Client: Which surface does this nanobody cover on its target, a polymerase nucleotidyl transferase domain-containing protein from unclassified Chloroflexota?

Target: MIGSKAVRQILYSLRKEAEQVLGKNLVDIFLFGSYAREDFTAESDIDILIVVNKSLTREEKNKMSCIISALSLENEVVIAYVIYKKEFFDNVGTPLILNVKEEGVKG

Starting nanobody: QVQLQESGGGLVQAGSSLRLACAATGSSISNKILGWYRQAPGKQRGMVAIIGVENVTLYADSVKGRFTISRDNAKNTVYLQMNSLKPEDTATYYCHADDLKRYGGIYRNRIYWGQGTQVTVSS

This is the structural model for those sequences.
Amino acid sequence: MIGSKAVRQILYSLRKEAEQVLGKNLVDIFLFGSYAREDFTAESDIDILIVVNKSLTREEKNKMSCIISALSLENEVVIAYVIYKKEFFDNVGTPLILNVKEEGVKG
Amino acid sequence: QVQLQESGGGLVQAGSSLRLACAATGSSISNKILGWYRQAPGKQRGMVAIIGVENVTLYADSVKGRFTISRDNAKNTVYLQMNSLKPEDTATYYCHADDLKRYGGIYRNRIYWGQGTQVTVSS
């Protein structure tokens, strides 16, 4: 089971790798769910929202999935993630988006 | 359920080459993210190489230019070609597969591991 410090390191690594792949298309990365609330267990996923300006290309999607798979493997955690456009994140109140706005932590 | 079995490890001298293979059974690797990681005694495990569904690759900085990951979907096998081996490459090498699942727009990792194969590089 990893703690809050380790999760912050994962987010830092993810941001650095995502900046190299996505460049200016990357807007924000948010942690949400039990790790953001600090009520996680050994069975908890790390829940991440990635906000981008434009839809990812197939190559960008593939690179991002490999990066996140590597982070999940190296840290022995399940990472659950979703990628939304900023326009959608700013303007739509899905349950996930409301949770991120209420409890989310920027990476 | 995927089972992974590594082979090709051994004891070699520095500068030598080895080729690791990881045979998968139980399901196809064609839609999975595959890779190799390694762990030396007293160290944390580290990523070596990852290959995605469309053959996008990532390498650890310490192995770039020396190691090559590849996949053969028809043989349900992933390979690691290791050239110019150094004593620092001594480790147990583990194959892994990520059966990345998508439900309702959310991606979730689902990782399977092999048992490991020992690579020992003497100076």
């Amino acid at each position: 089971m990893i703690g809050s410090k380790a999760v912050r390191q994962i987010l830092y690594s993810l941001r650095k790798e995502a900046e190299q792949v996505l460049g200016k298309n990357l807007v924000d990365i948010f942690l949400f769910g039990s790790y953001a609330r600090e009520d996680f267990t050994a069975e908890s996923d790390i829940d991440i929202l990635i906000v981008v300006n434009k839809s990812l290309t197939r190559e960008e999607k593939n690179k991002m999935s490999c990066i996140i798979s590597a982070l999940s493997l190296e840290n022995e955690v399940v990472i659950a993630y979703v990628i939304y456009k900023k326009e959608f994140f700013d303007n739509v109140g899905t349950p996930l988006i409301l949770n991120v706005k209420e409890e989310g932590v920027k990476g | 359920q995927v089972q992974l079995q590594e082979s090709g490890g051994g004891l070699v001298q520095a500068g030598s080459s080895l080729r690791l293979a990881c045979a998968a059974t139980g399901s196809s690797i064609s839609n999975k993210i595959l890779g190799w990681y390694r762990q030396a005694p007293g160290k944390q495990r580290g990523m070596v190489a990852i290959i995605g569904v469309e053959n996008v690759t990532l390498y650890a900085d310490s192995v770039k230019g020396r190691f090559t990951i590849s996949r053969d979907n028809a043989k349900n096998t992933v390979y690691l070609q290791m050239n110019s081996l150094k004593p620092e490459d001594t480790a147990t090498y583990y194959c892994h597969a990520d059966d990345l699942k998508r439900y309702g727009g959310i991606y979730r990792n689902r990782i399977y591991w092999g048992q490991g194969t020992q690579v020992t590089v003497s100076s």

Consultant: It covers the target's N62 to E74 helix, while CDR3 pairs with the strand carrying I79 and Y81. Numbering is sequential along each chain. Structures and outcomes are all computed, with nothing measured in a lab. Each variant is compared with the parent sequence, the best design so far.

Client: Rate I33F with R108S. In CDR1, I33 rests on target S65, C66 and S69; in CDR3, R108 forms a salt bridge with target D45.

Consultant: The pair is predicted to hurt badly. No reliable complex emerges, and either crowding or the lost charge could be responsible.

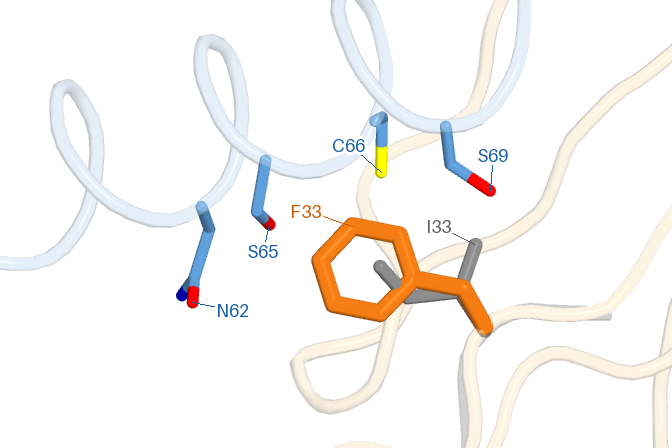
I33F overlaid on the parent pose near target S65, C66 and S69, with old side chains gray, new orange and target residues blue. Only one of the repeated predictions is pictured each time, with dashes for its possible hydrogen bonds; the text follows the consensus of the predictions, so the two can differ.

Client: What do L58V and N109I do? CDR2's L58 contacts target C66 and I67; CDR3's N109 touches target S72 and hydrogen-bonds to the I79 backbone.

Consultant: They greatly impair predicted binding, leaving the pose uncertain. Isoleucine lacks asparagine's hydrogen-bonding amide, which may contribute.

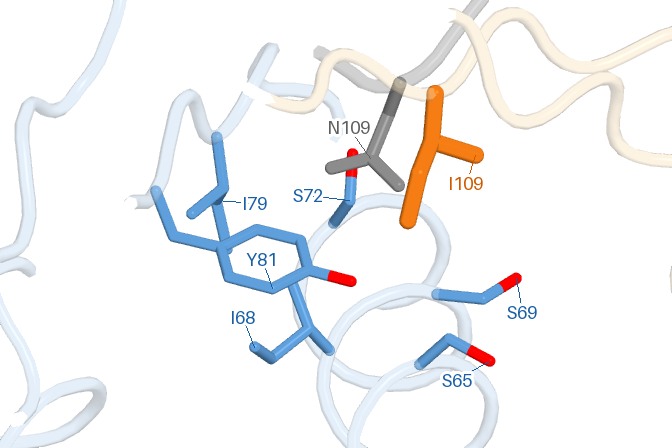
N109I near target S72 and I79.

Client: Weaker or stronger with L58M and G105F? L58 lies against the helix, and CDR3's G105 grazes target Y81 and V82.

Consultant: Neither, in the model, so the parent sequence stays. Methionine keeps leucine's contacts, as suits a similarly greasy side chain, while phenylalanine only brushes the strand.

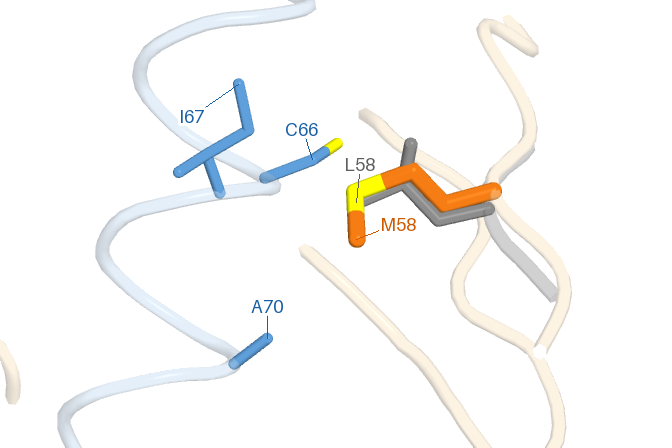
L58M beside target C66 and I67.

Client: How do I50L and L58H rate? Both CDR2 residues touch target C66, with I50 also reaching A70.

Consultant: They hurt, by prediction. L50 keeps those contacts, but the more polar H58 makes no lasting ones, and binder R45 loses its salt bridge to target E76. Position 58 may need hydrophobic character.

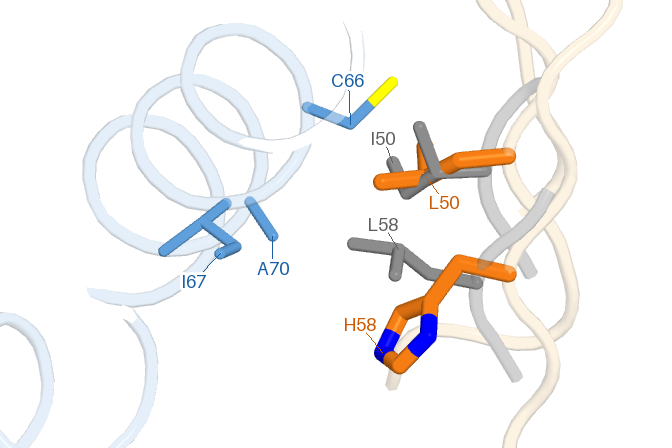
I50L and L58H near target C66, I67 and A70.

Client: Explain the effect of H96R with L100I in CDR3. H96 leans on target L73; L100 skims target S65 and Y81.

Consultant: Computed binding is severely impaired, with no dependable pose. A long, charged arginine may sit poorly beside that leucine, though L100I could contribute.

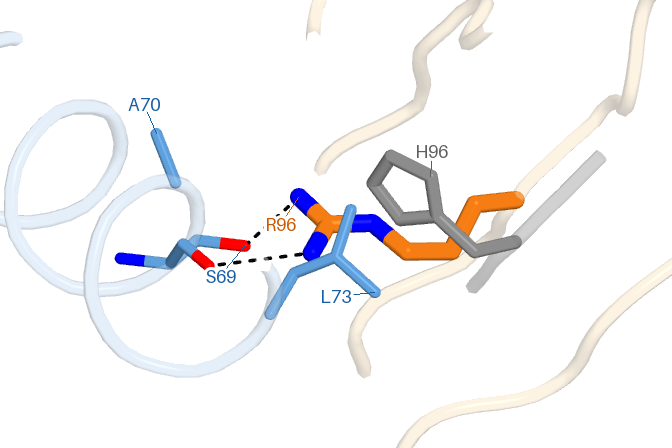
H96R near target S69, A70 and L73.

Client: Weaker or stronger with I33F and G105A? I33 sits on the helix, and G105 hardly meets the strand.

Consultant: Far weaker, as predicted, and the placement is unresolved. Both I33F variants fare this way, suggesting the ring is too bulky, though neither isolates it.

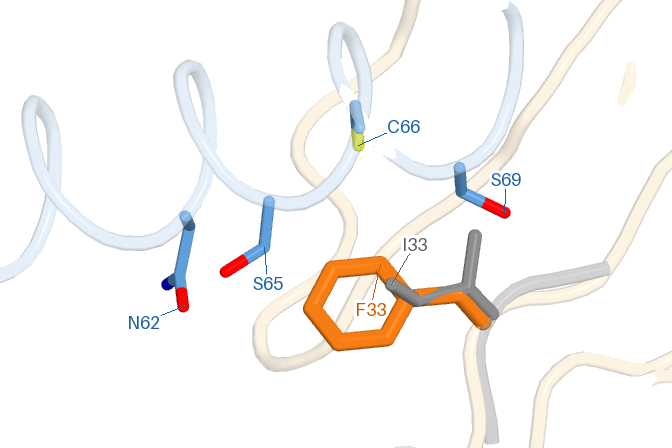
I33F beside target S65, C66 and S69.

Client: Rate Y107L with N109I. These CDR3 residues pair backbones with target Y81 and I79, respectively.

Consultant: They are expected to hurt greatly, and no trustworthy complex forms. The recurrence of N109I casts suspicion on losing the amide.

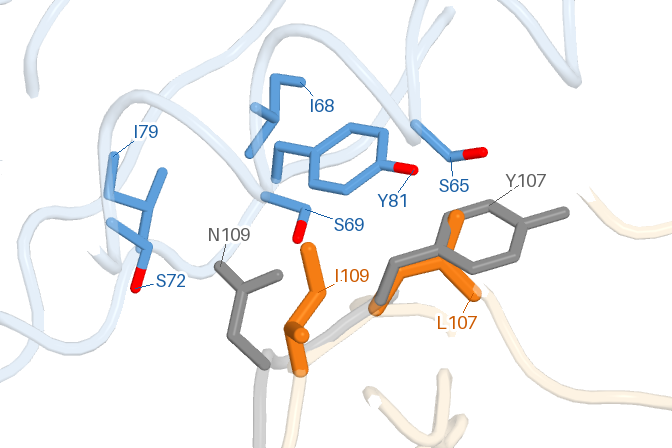
N109I and Y107L near target S72, I79 and Y81.

Client: What about G52W and R108A? CDR2's G52 just brushes target C66; R108 contacts target D45, V78 and A80.

Consultant: They sharply impair modelled binding, with no settled pose. Tryptophan may not fit where glycine does, and alanine cannot form the salt bridge.

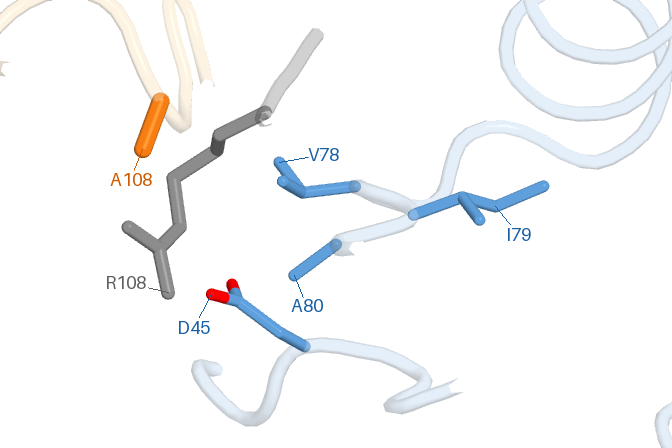
R108A overlaid on the parent pose near target D45, V78 and A80.

Client: Weaker or stronger with L58S and N109D? L58 covers target C66 and I67, and N109 bonds to target I79.

Consultant: Much weaker in the prediction, again without a credible pose. Serine offers little hydrophobic surface, and aspartate, like isoleucine, lacks asparagine's side-chain hydrogen-bond donor. Either could matter.

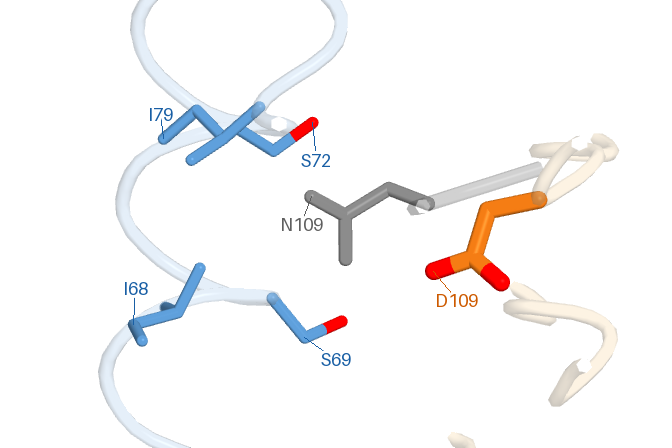
N109D overlaid on the parent pose near target S72 and I79.

Client: Rate V56W with D98Y. CDR2's V56 touches target N62 and K63; CDR3's D98 hydrogen-bonds to target S69.

Consultant: They hurt heavily in the model, which cannot place the binder with confidence. Two large rings may overcrowd the helix.

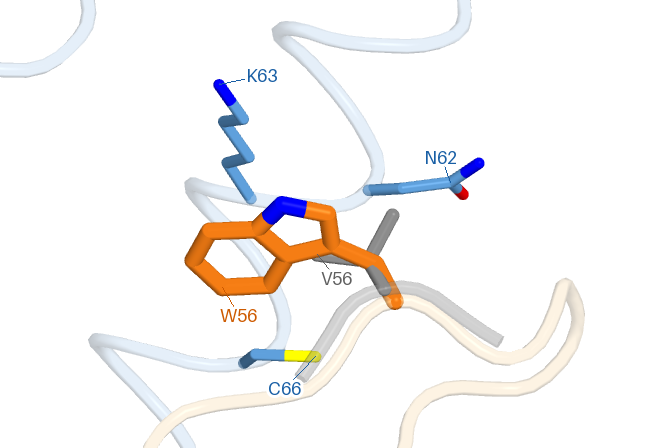
V56W near target N62, K63 and C66.

Client: Explain what V53I and I106M do. CDR2's V53 has no persistent target contact; CDR3's I106 touches target A80.

Consultant: They enhance predicted binding, and this becomes the parent sequence. I53 stays clear, while M106 reaches target F32, A80, Y81 and L96. Its longer, flexible chain probably fills that hydrophobic patch better.

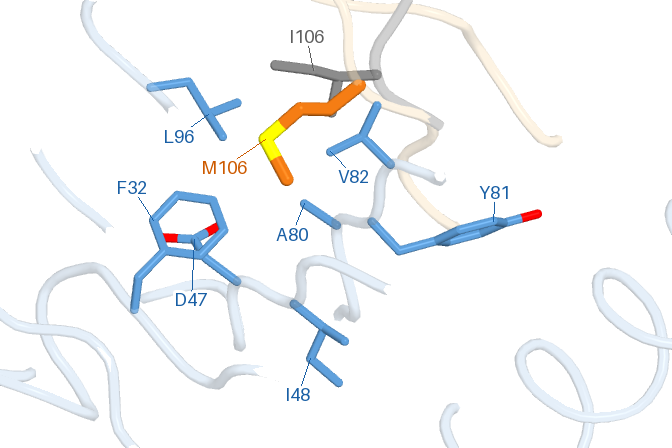
I106M among target F32, A80, Y81 and L96.

Client: Weaker or stronger with E54G and Y107L? CDR2's E54 forms a salt bridge with target R58 and a hydrogen bond with N62; Y107 lies against target Y81.

Consultant: Stronger, by prediction, and both carry forward. L107 keeps the packing and backbone pairing. G54 gives up its bonds, but binder I53's backbone now bonds to target N62, and binder Y37 gains target A70 and E74, while R45's salt bridge lapses. Glycine may let CDR2 settle differently.

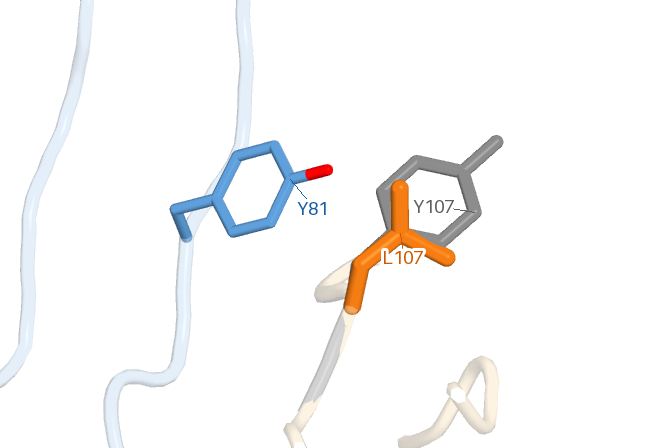
Y107L beside target Y81.

Client: Rate S30R with D98H. CDR1's S30 has no regular target contact; D98 bonds to target S69.

Consultant: They are predicted to hurt considerably. R30 remains uninvolved, and H98 touches target S69 and L73 without the hydrogen bond. Binder N109 loses target S72 and its backbone pairing with I79, so a ring here may displace CDR3.

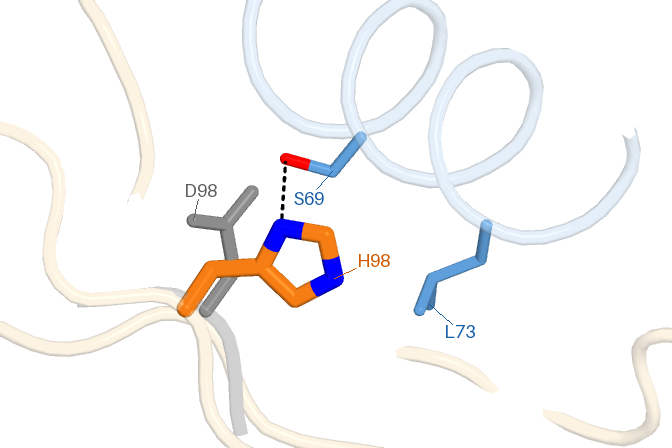
D98H near target S69 and L73.

Client: What do I53Q and G105D do? I53 touches target N62 and bonds to it through its backbone; G105 grazes target V82.

Consultant: They enhance computed binding and join the parent sequence. Q53 keeps the backbone bond, and D105 hydrogen-bonds to target Y84, a plausible source of the gain. Binder R45 recovers its salt bridge, while Y37 loses its recent contacts.

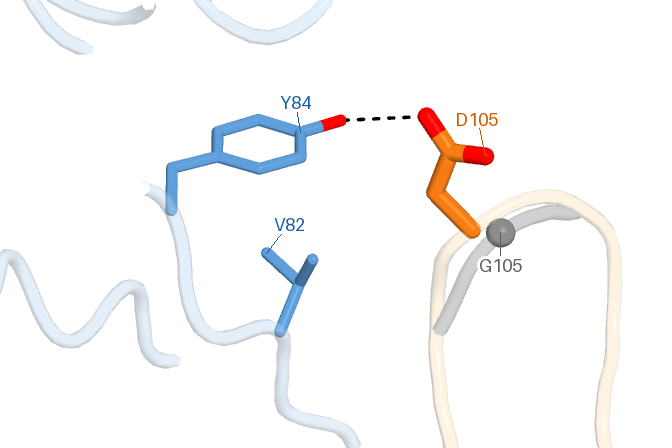
G105D near target V82 and Y84.

Client: Weaker or stronger with L107W and I111V? L107 meets target Y81; CDR3's I111 rests on target S72 and L73.

Consultant: Weaker, in the model. W107 preserves the Y81 contacts, but V111 loses L73 and scarcely reaches S72. Valine may be too short.

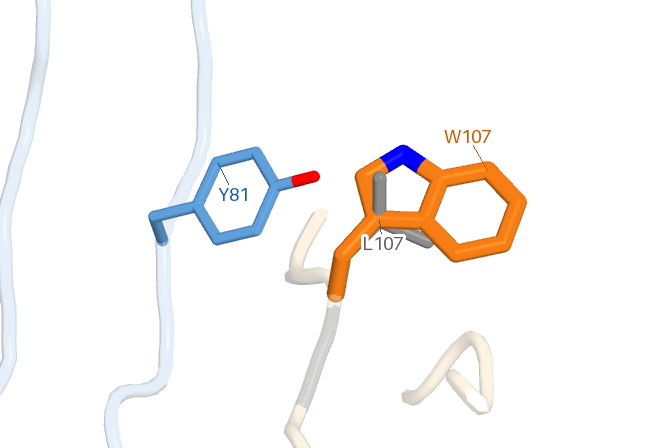
L107W beside target Y81.

Client: Rate I50L with R108L. I50 contacts target C66 and A70; R108 pairs with target D45.

Consultant: They hurt predicted binding. L50 loses C66, and L108 retains target V78 and A80 but loses D45. Every variant replacing R108 does worse, suggesting its charge matters, though each carries another substitution.

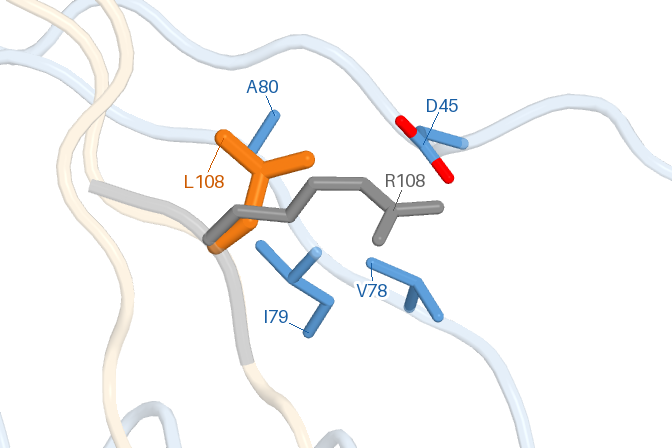
R108L near target D45, V78 and A80.

Client: Explain H96R with D105E. H96 touches target L73, and D105 bonds to target Y84.

Consultant: They greatly impair modelled binding. E105 keeps the bond but loses its packing. R96 gains hydrogen bonds to target S69, yet binder I111 loses target S72 and L73, perhaps pushed aside by arginine.

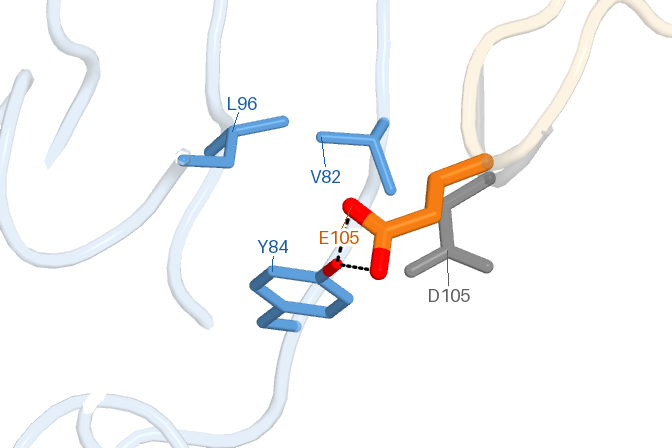
D105E near target V82, Y84 and L96.

Client: Which design is best overall?

Consultant: The one carrying V53Q, E54G, G105D, I106M and Y107L. Its predicted interface is confident and far better than the start's.

Final nanobody: QVQLQESGGGLVQAGSSLRLACAATGSSISNKILGWYRQAPGKQRGMVAIIGQGNVTLYADSVKGRFTISRDNAKNTVYLQMNSLKPEDTATYYCHADDLKRYGDMLRNRIYWGQGTQVTVSS

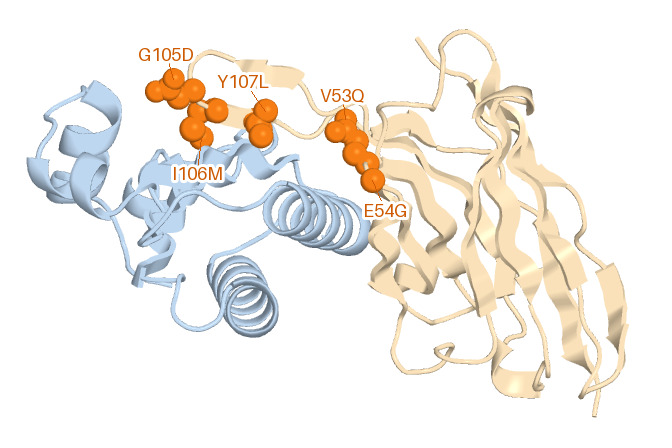
The final complex, target pale blue and binder pale orange, with side chains that differ from the start as orange spheres.

Client: What does this target want from a binder?

Consultant: Substitutions come in pairs, so individual preferences are inferences. Along the target helix, the predictions favor medium-sized hydrophobic side chains at binder I33, I50, V56, L58 and I111, with H96 against target L73 and D98 bonding to S69.

Along the target strand, they favor backbone pairing through binder 107 and 109, with leucine at 107 and asparagine at 109. They also favor R108 facing target D45, flexible M106 in the hydrophobic patch, and a short acid, D105, at target Y84.

They disfavor aromatic rings at binder 33, 52, 56 and 98, arginine at 96, leucine at 50, polar residues at 58, shortening I111, and giving up R108's charge or N109's amide.